Interviewer: The target is SH3 domain-binding glutamic acid-rich-like protein from Phlebobranchia.

Target sequence: MGIVVYTTSVFLDKSMRDHQDKVLQFLEVNNIEAEIIDLTMHTSARDVMLERMPEDKKNGKVLPPQVFNGDVYCGSYEDFFLASEEGLPFSFFRIPPPPNSYEEKLLIKKNGCP

Starting minibinder: DEEEEDTEDDKILKAIIKPVEKKIAEYLMMDPNEANGEGKALFEKYVKILKAYLAYRKAKKKRQ

This is the structural model for those sequences.
Amino acid sequence: MGIVVYTTSVFLDKSMRDHQDKVLQFLEVNNIEAEIIDLTMHTSARDVMLERMPEDKKNGKVLPPQVFNGDVYCGSYEDFFLASEEGLPFSFFRIPPPPNSYEEKLLIKKNGCP
Amino acid sequence: DEEEEDTEDDKILKAIIKPVEKKIAEYLMMDPNEANGEGKALFEKYVKILKAYLAYRKAKKKRQ
Repeated sequence: MGIVVYTTSVFLDKSMRDHQDKVLQFLEVNNIEAEIIDLTMHTSARDVMLERMPEDKKNGKVLPPQVFNGDVYCGSYEDFFLASEEGLPFSFFRIPPPPNSYEEKLLIKKNGCP
Repeated sequence: DEEEEDTEDDKILKAIIKPVEKKIAEYLMMDPNEANGEGKALFEKYVKILKAYLAYRKAKKKRQ
């Protein structure tokens, strides 16, 4: 029960690598524990990932990284990027922001509670 | 920076493995509705090739 990130060790372009790295770097910098499953090294993992994803997220290309928290699908890089642009990257991962963080202040302002 | 000096053989092998990596990435990114059993079998075969290459690189690095 926790954050799982499906990743790749092979990339079609630099953009794909940069997007994956941004998600992983956020987890690392903020000391957020996550299980990393490399789709390149675990060839059955892609089928498992796809089974867990919402059907509306599988109508087209499915790009790593794909992020889950427990049974909840958090999203891909675009979802992380949009959440980050709103100042809510911890909310993307479905975890509470650190106490006294900028994100906590935004959540209080927006919702009236942390 | 890691490493390292690639020999001429290493440069040749890297060039050979690059299409393999591209095929793996293409499968991992593809629309799941377009995937089939033949594509999956080929993907698994290419991953075995990549793993063999990485093992070769690791073993060569130890000897140097």

Designer: Every structure and binding effect here is computed rather than measured.

Interviewer: What does the binder edit D31T do?

Designer: It is predicted to weaken binding. D31, in the loop between the binder's helices, rests against target G60. With threonine there is no reliable pose, so its contacts are unknown.

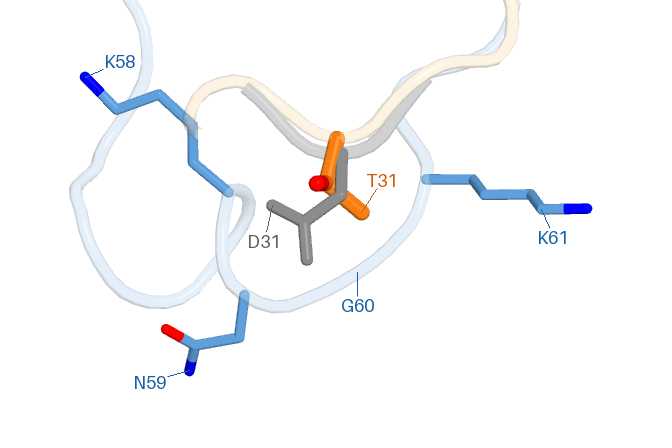
D31T, with the old side chain gray, the new one orange, and target K58, N59, G60 and K61 blue. The close-ups each come from a single predicted structure, whose polar contacts are dashed; a bond that most other predictions lack is treated as absent in the text.

Interviewer: And L28F, in the first helix?

Designer: That mutant scores far below the incumbent, our best design so far. L28 touches target L39, and its backbone hydrogen-bonds to target R46. Phenylalanine leaves the placement uncertain, perhaps because a rigid ring fits poorly there.

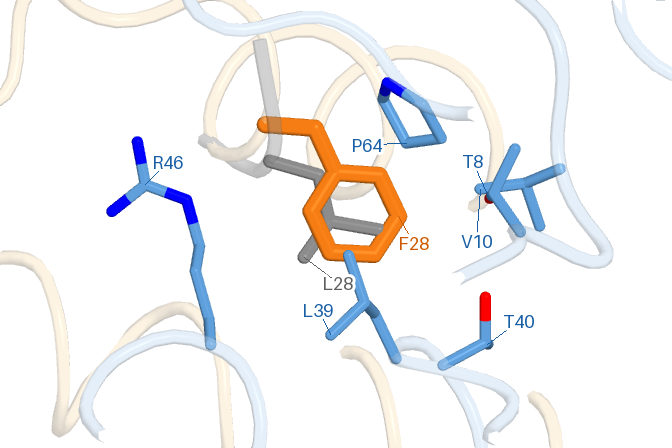
L28F beside target T8, L39, T40 and R46.

Interviewer: What about D31L?

Designer: Leucine is expected to reduce affinity, and no dependable complex emerges. Like threonine, it removes a negative charge near target K58 and K61, which may matter.

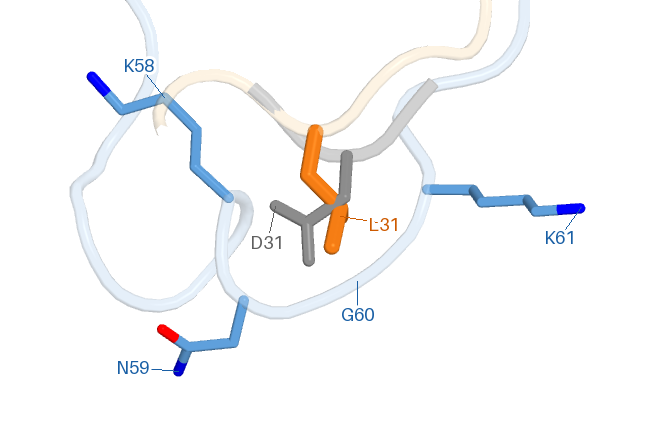
D31L beside target K58, G60 and K61.

Interviewer: Y27N, D31S and K51E together?

Designer: They are predicted to weaken binding greatly. The original residues meet target R46, G60 and M41 respectively, with K51 hydrogen-bonding from the second helix to the M41 backbone. The mutant has no clear pose, and no single edit can be blamed.

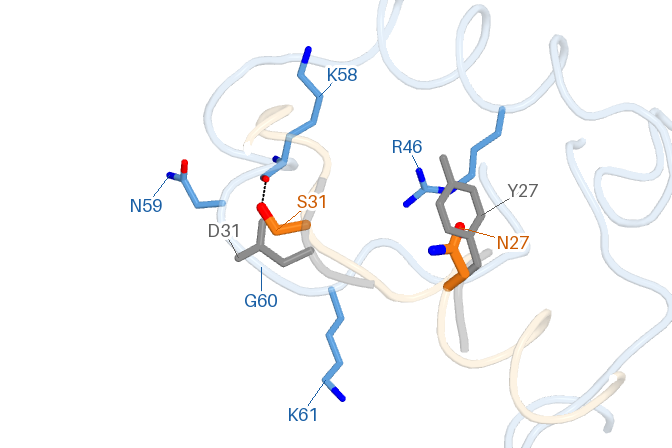
D31S and Y27N with target R46 and G60.

Interviewer: How about M29Y with M30Y, where the first helix ends?

Designer: The pair scores far below the incumbent. M29 nestles against target L12, M16 and L63, while the backbones of M29 and M30 hydrogen-bond to target V62 and R46. Two bulky rings may crowd this turn, though the modelled arrangement is too uncertain to tell.

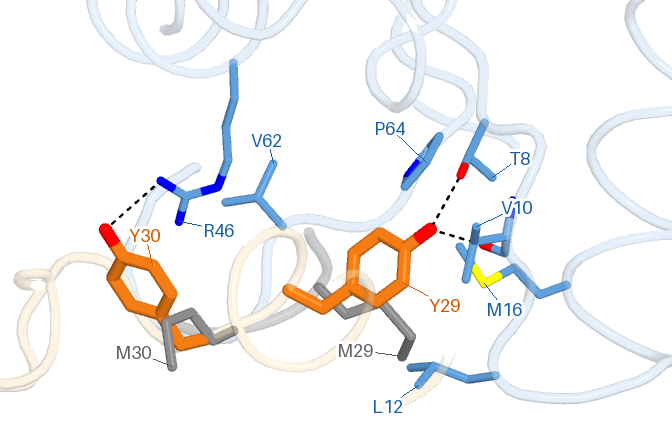
M29Y and M30Y near target L12, M16, R46 and V62.

Interviewer: And L28A?

Designer: It is expected to reduce affinity sharply, with no convincing pose. Alanine probably cannot reach target L39 as leucine does, so this site seems to need filling as well as the proper shape.

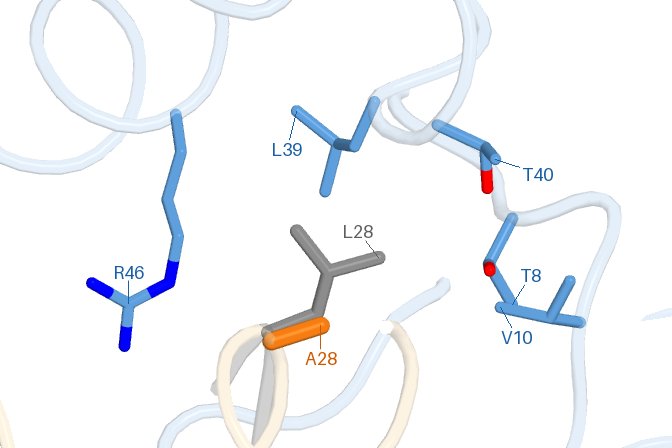
L28A beside target V10, L39 and R46.

Interviewer: What happens with Y27W and D31E?

Designer: This mutant scores below the incumbent. Tryptophan only grazes target R46, where tyrosine lies against it. Glutamate keeps the charge and touches target K61 as well as G60, and binder E44 reaches target T43. However, binder M29 loses its backbone hydrogen bond to V62, and binder P32 leaves target K58, losses that may outweigh the gains.

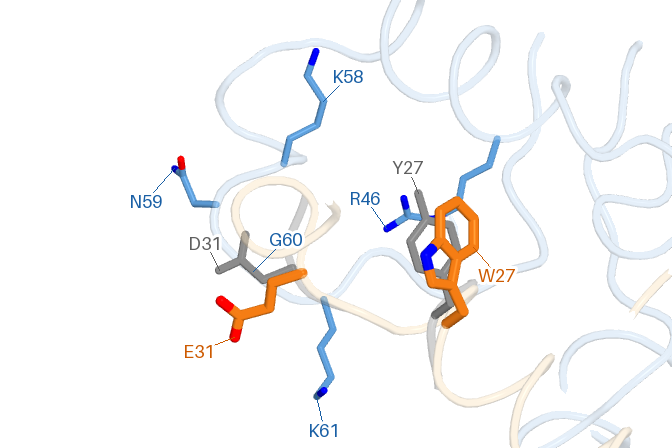
D31E and Y27W with target R46, G60 and K61.

Interviewer: L28H plus M29V?

Designer: Binding is predicted to weaken. Histidine keeps leucine's contacts, adds target T8 and T40, and hydrogen-bonds to T8. Valine retains methionine's partners. The contacts don't explain the decline; burying a polar ring could be costly, but neither edit is isolated.

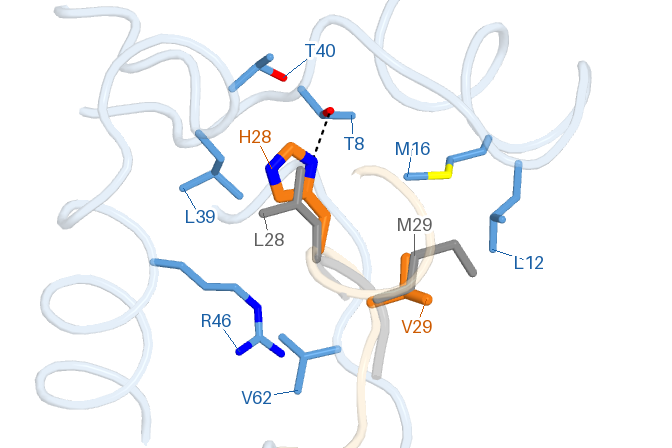
M29V and L28H among target T8, L12, M16 and L39.

Interviewer: What does K40R do in the second helix?

Designer: It scores level with the incumbent, which is still the starting design. Either positive side chain forms a salt bridge with target D47.

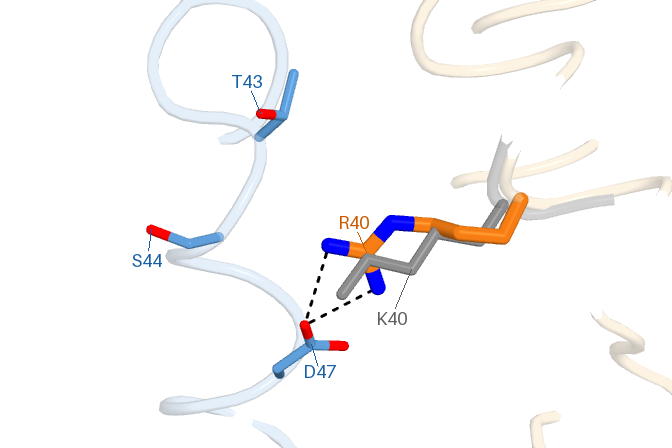
K40R near target T43, S44 and D47.

Interviewer: And E5F with M29A?

Designer: They are predicted to strengthen binding, and both carry forward. Position 5, near the binder's N-terminus, has no lasting target contact either way. A29 gives up target L12, M16 and L63 but keeps the backbone bond to V62, while binder E26 settles against L12. A smaller residue may let the helix seat differently, though the credit belongs to the pair.

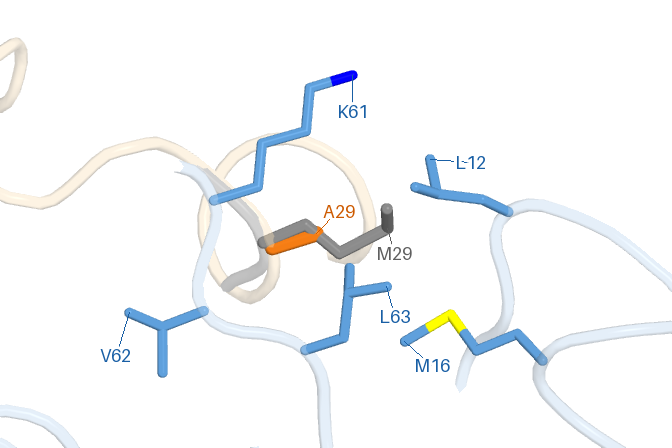
M29A beside target L12, M16, V62 and L63.

Interviewer: How do K22Y and A25M fare in the first helix?

Designer: They are expected to reduce affinity. Tyrosine leans on target L12, which lysine only brushes. Methionine keeps target V10 and L12 and adds T8, M16 and P64, but loses alanine's contact with F11. Binder E44 gains target T43, while binder E26 loses L12. The added bulk may shift a helix that already fits closely.

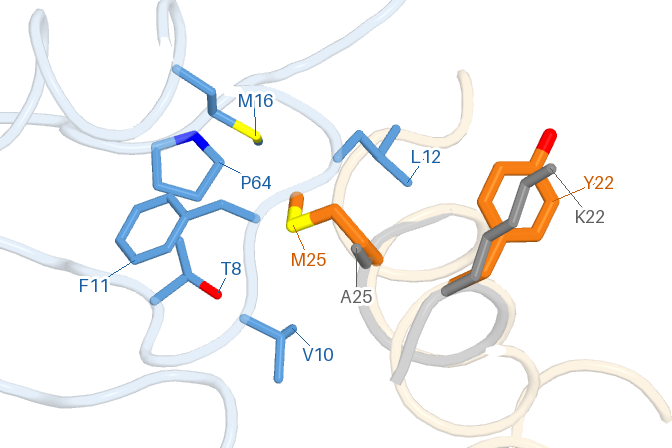
A25M and K22Y with target V10, F11, L12 and M16.

Interviewer: What about L28Y?

Designer: It scores far below the incumbent. Leucine's fit against target L39 gives way to an unresolved pose, as with phenylalanine, again suggesting that large rings suit this site poorly.

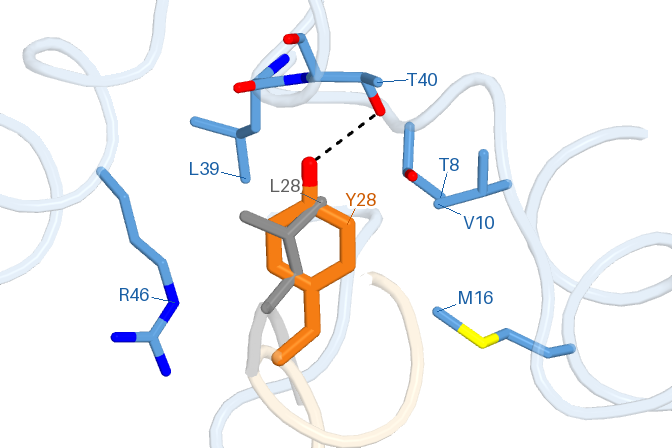
L28Y beside target T8, L39, T40 and R46.

Interviewer: And V20I?

Designer: Predicted affinity is essentially unchanged, so valine stays. Neither residue consistently reaches the target from this spot on the first helix.

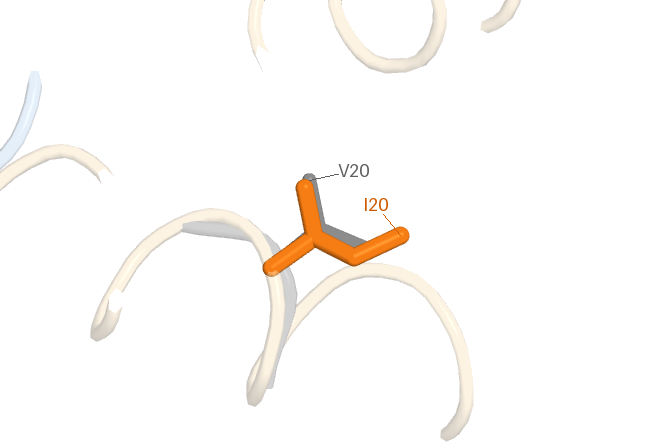
V20I, with no target residue close enough to draw.

Interviewer: What does G39L do in the binder's second helix?

Designer: It is expected to enhance affinity, and it joins the incumbent. Neither glycine nor leucine holds a target contact there, but binder L28 now also touches target T40. Leucine favors helices more than glycine does, so it may help by steadying the binder.

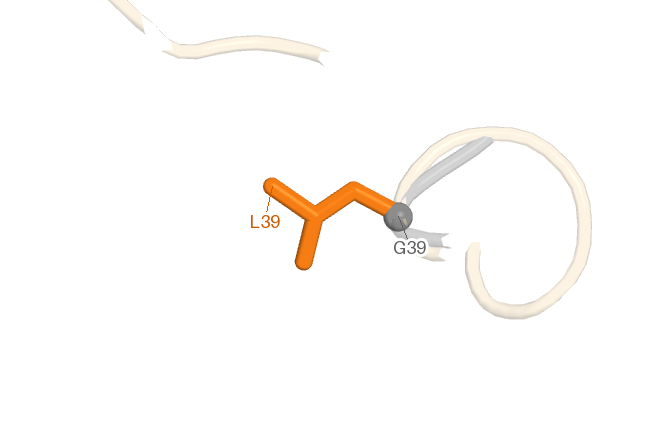
G39L, with no target residue within drawing range.

Interviewer: L28K, F43A and E44K together?

Designer: Binding is predicted to weaken greatly, and the binder cannot be placed reliably. In the incumbent, L28 meets target L39 and T40, while on the second helix F43 covers target T43 and E44 skims it. A buried charge or the lost ring could hurt, but the effects can't be separated.

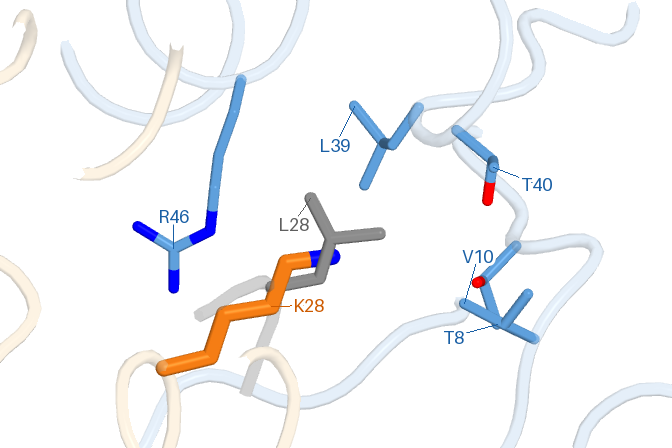
L28K overlaid on the incumbent's pose, near target L39, T40 and R46.

Interviewer: How about K62A and R63A?

Designer: The mutant scores about even with the incumbent and isn't kept. Both positions lie at the far end of the second helix, without stable target contacts before or after.

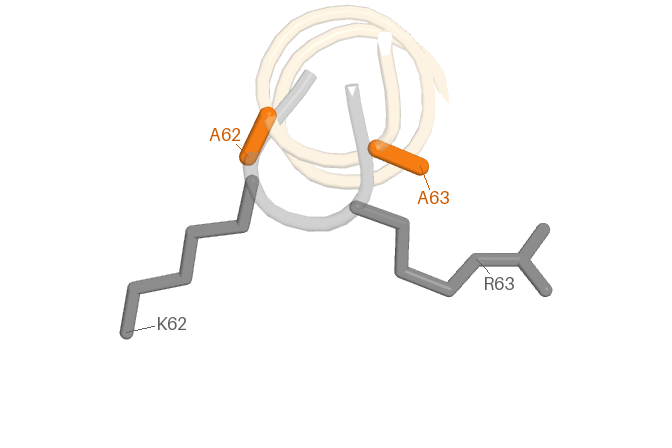
K62A and R63A, with no target residue near enough to show.

Interviewer: And E3D, A29V and R63A?

Designer: This mutant scores above the incumbent, and all three edits carry forward. Valine restores contact with target L12, M16 and L63 and keeps the backbone bond to V62. Binder D31 gains a hydrogen bond to the target G60 backbone, although binder N33 loses one to the K58 backbone and binder L28 leaves target T40. Binder positions 3 and 63 remain unengaged, so valine's compact hydrophobic fit is a plausible but unproven cause.

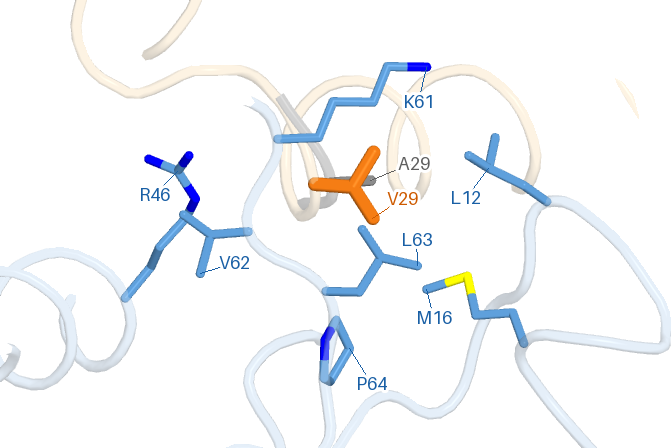
A29V beside target L12, M16, V62 and L63.

Interviewer: What happens with E26D and F43L?

Designer: They are expected to reduce affinity. The shorter aspartate hardly reaches target L12, while leucine still meets target T43. Binder Y27 loses target R46, and two gains apparently don't compensate: binder L28 touching target T40, and binder E44 hydrogen-bonding to T43.

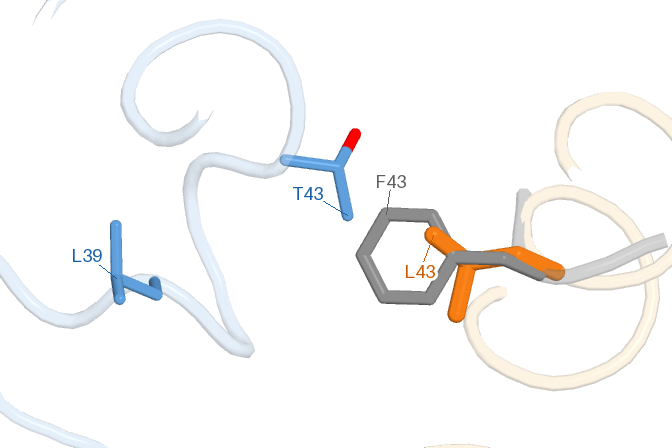
F43L beside target L39 and T43.

Interviewer: Which design comes out best overall?

Designer: The one carrying E3D, E5F, M29V, G39L and R63A, which scores far above the start and has a confidently predicted interface.

Its sequence: DEDEFDTEDDKILKAIIKPVEKKIAEYLVMDPNEANGELKALFEKYVKILKAYLAYRKAKKKAQ

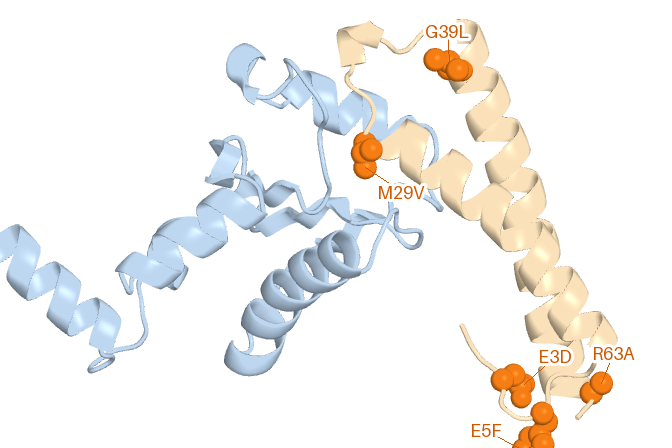
The final complex, with the target pale blue, the binder pale orange and side chains that differ from the start as orange spheres.

Interviewer: So what does this target want from a binder?

Designer: The predictions favor a first helix lying close against target V10, F11 and L12, using E21, I24, a small A25 and a long-reaching E26. They favor leucine at binder position 28, against target L39, and a modest hydrophobic residue such as valine at 29.

In the best model, the backbone of binder residues 28 to 30 hydrogen-bonds to target R46 and V62, with binder Y27 also against R46. The binder loop sets an acidic D31 beside target G60, and P32 against target L50, K58 and V62. The second helix offers a positive charge at 40 to target D47, hydrophobic F43 and V47 to target T43, and K51 to target M41. Outside the interface, leucine is preferred to glycine at binder position 39.

The predictions argue against large rings or alanine at binder position 28, and threonine or leucine at 31. Lysine or histidine at 28 and extra bulk at 25, 29 or 30 also look unfavorable, though they appear only alongside other edits. Extra contacts alone don't ensure stronger predicted binding.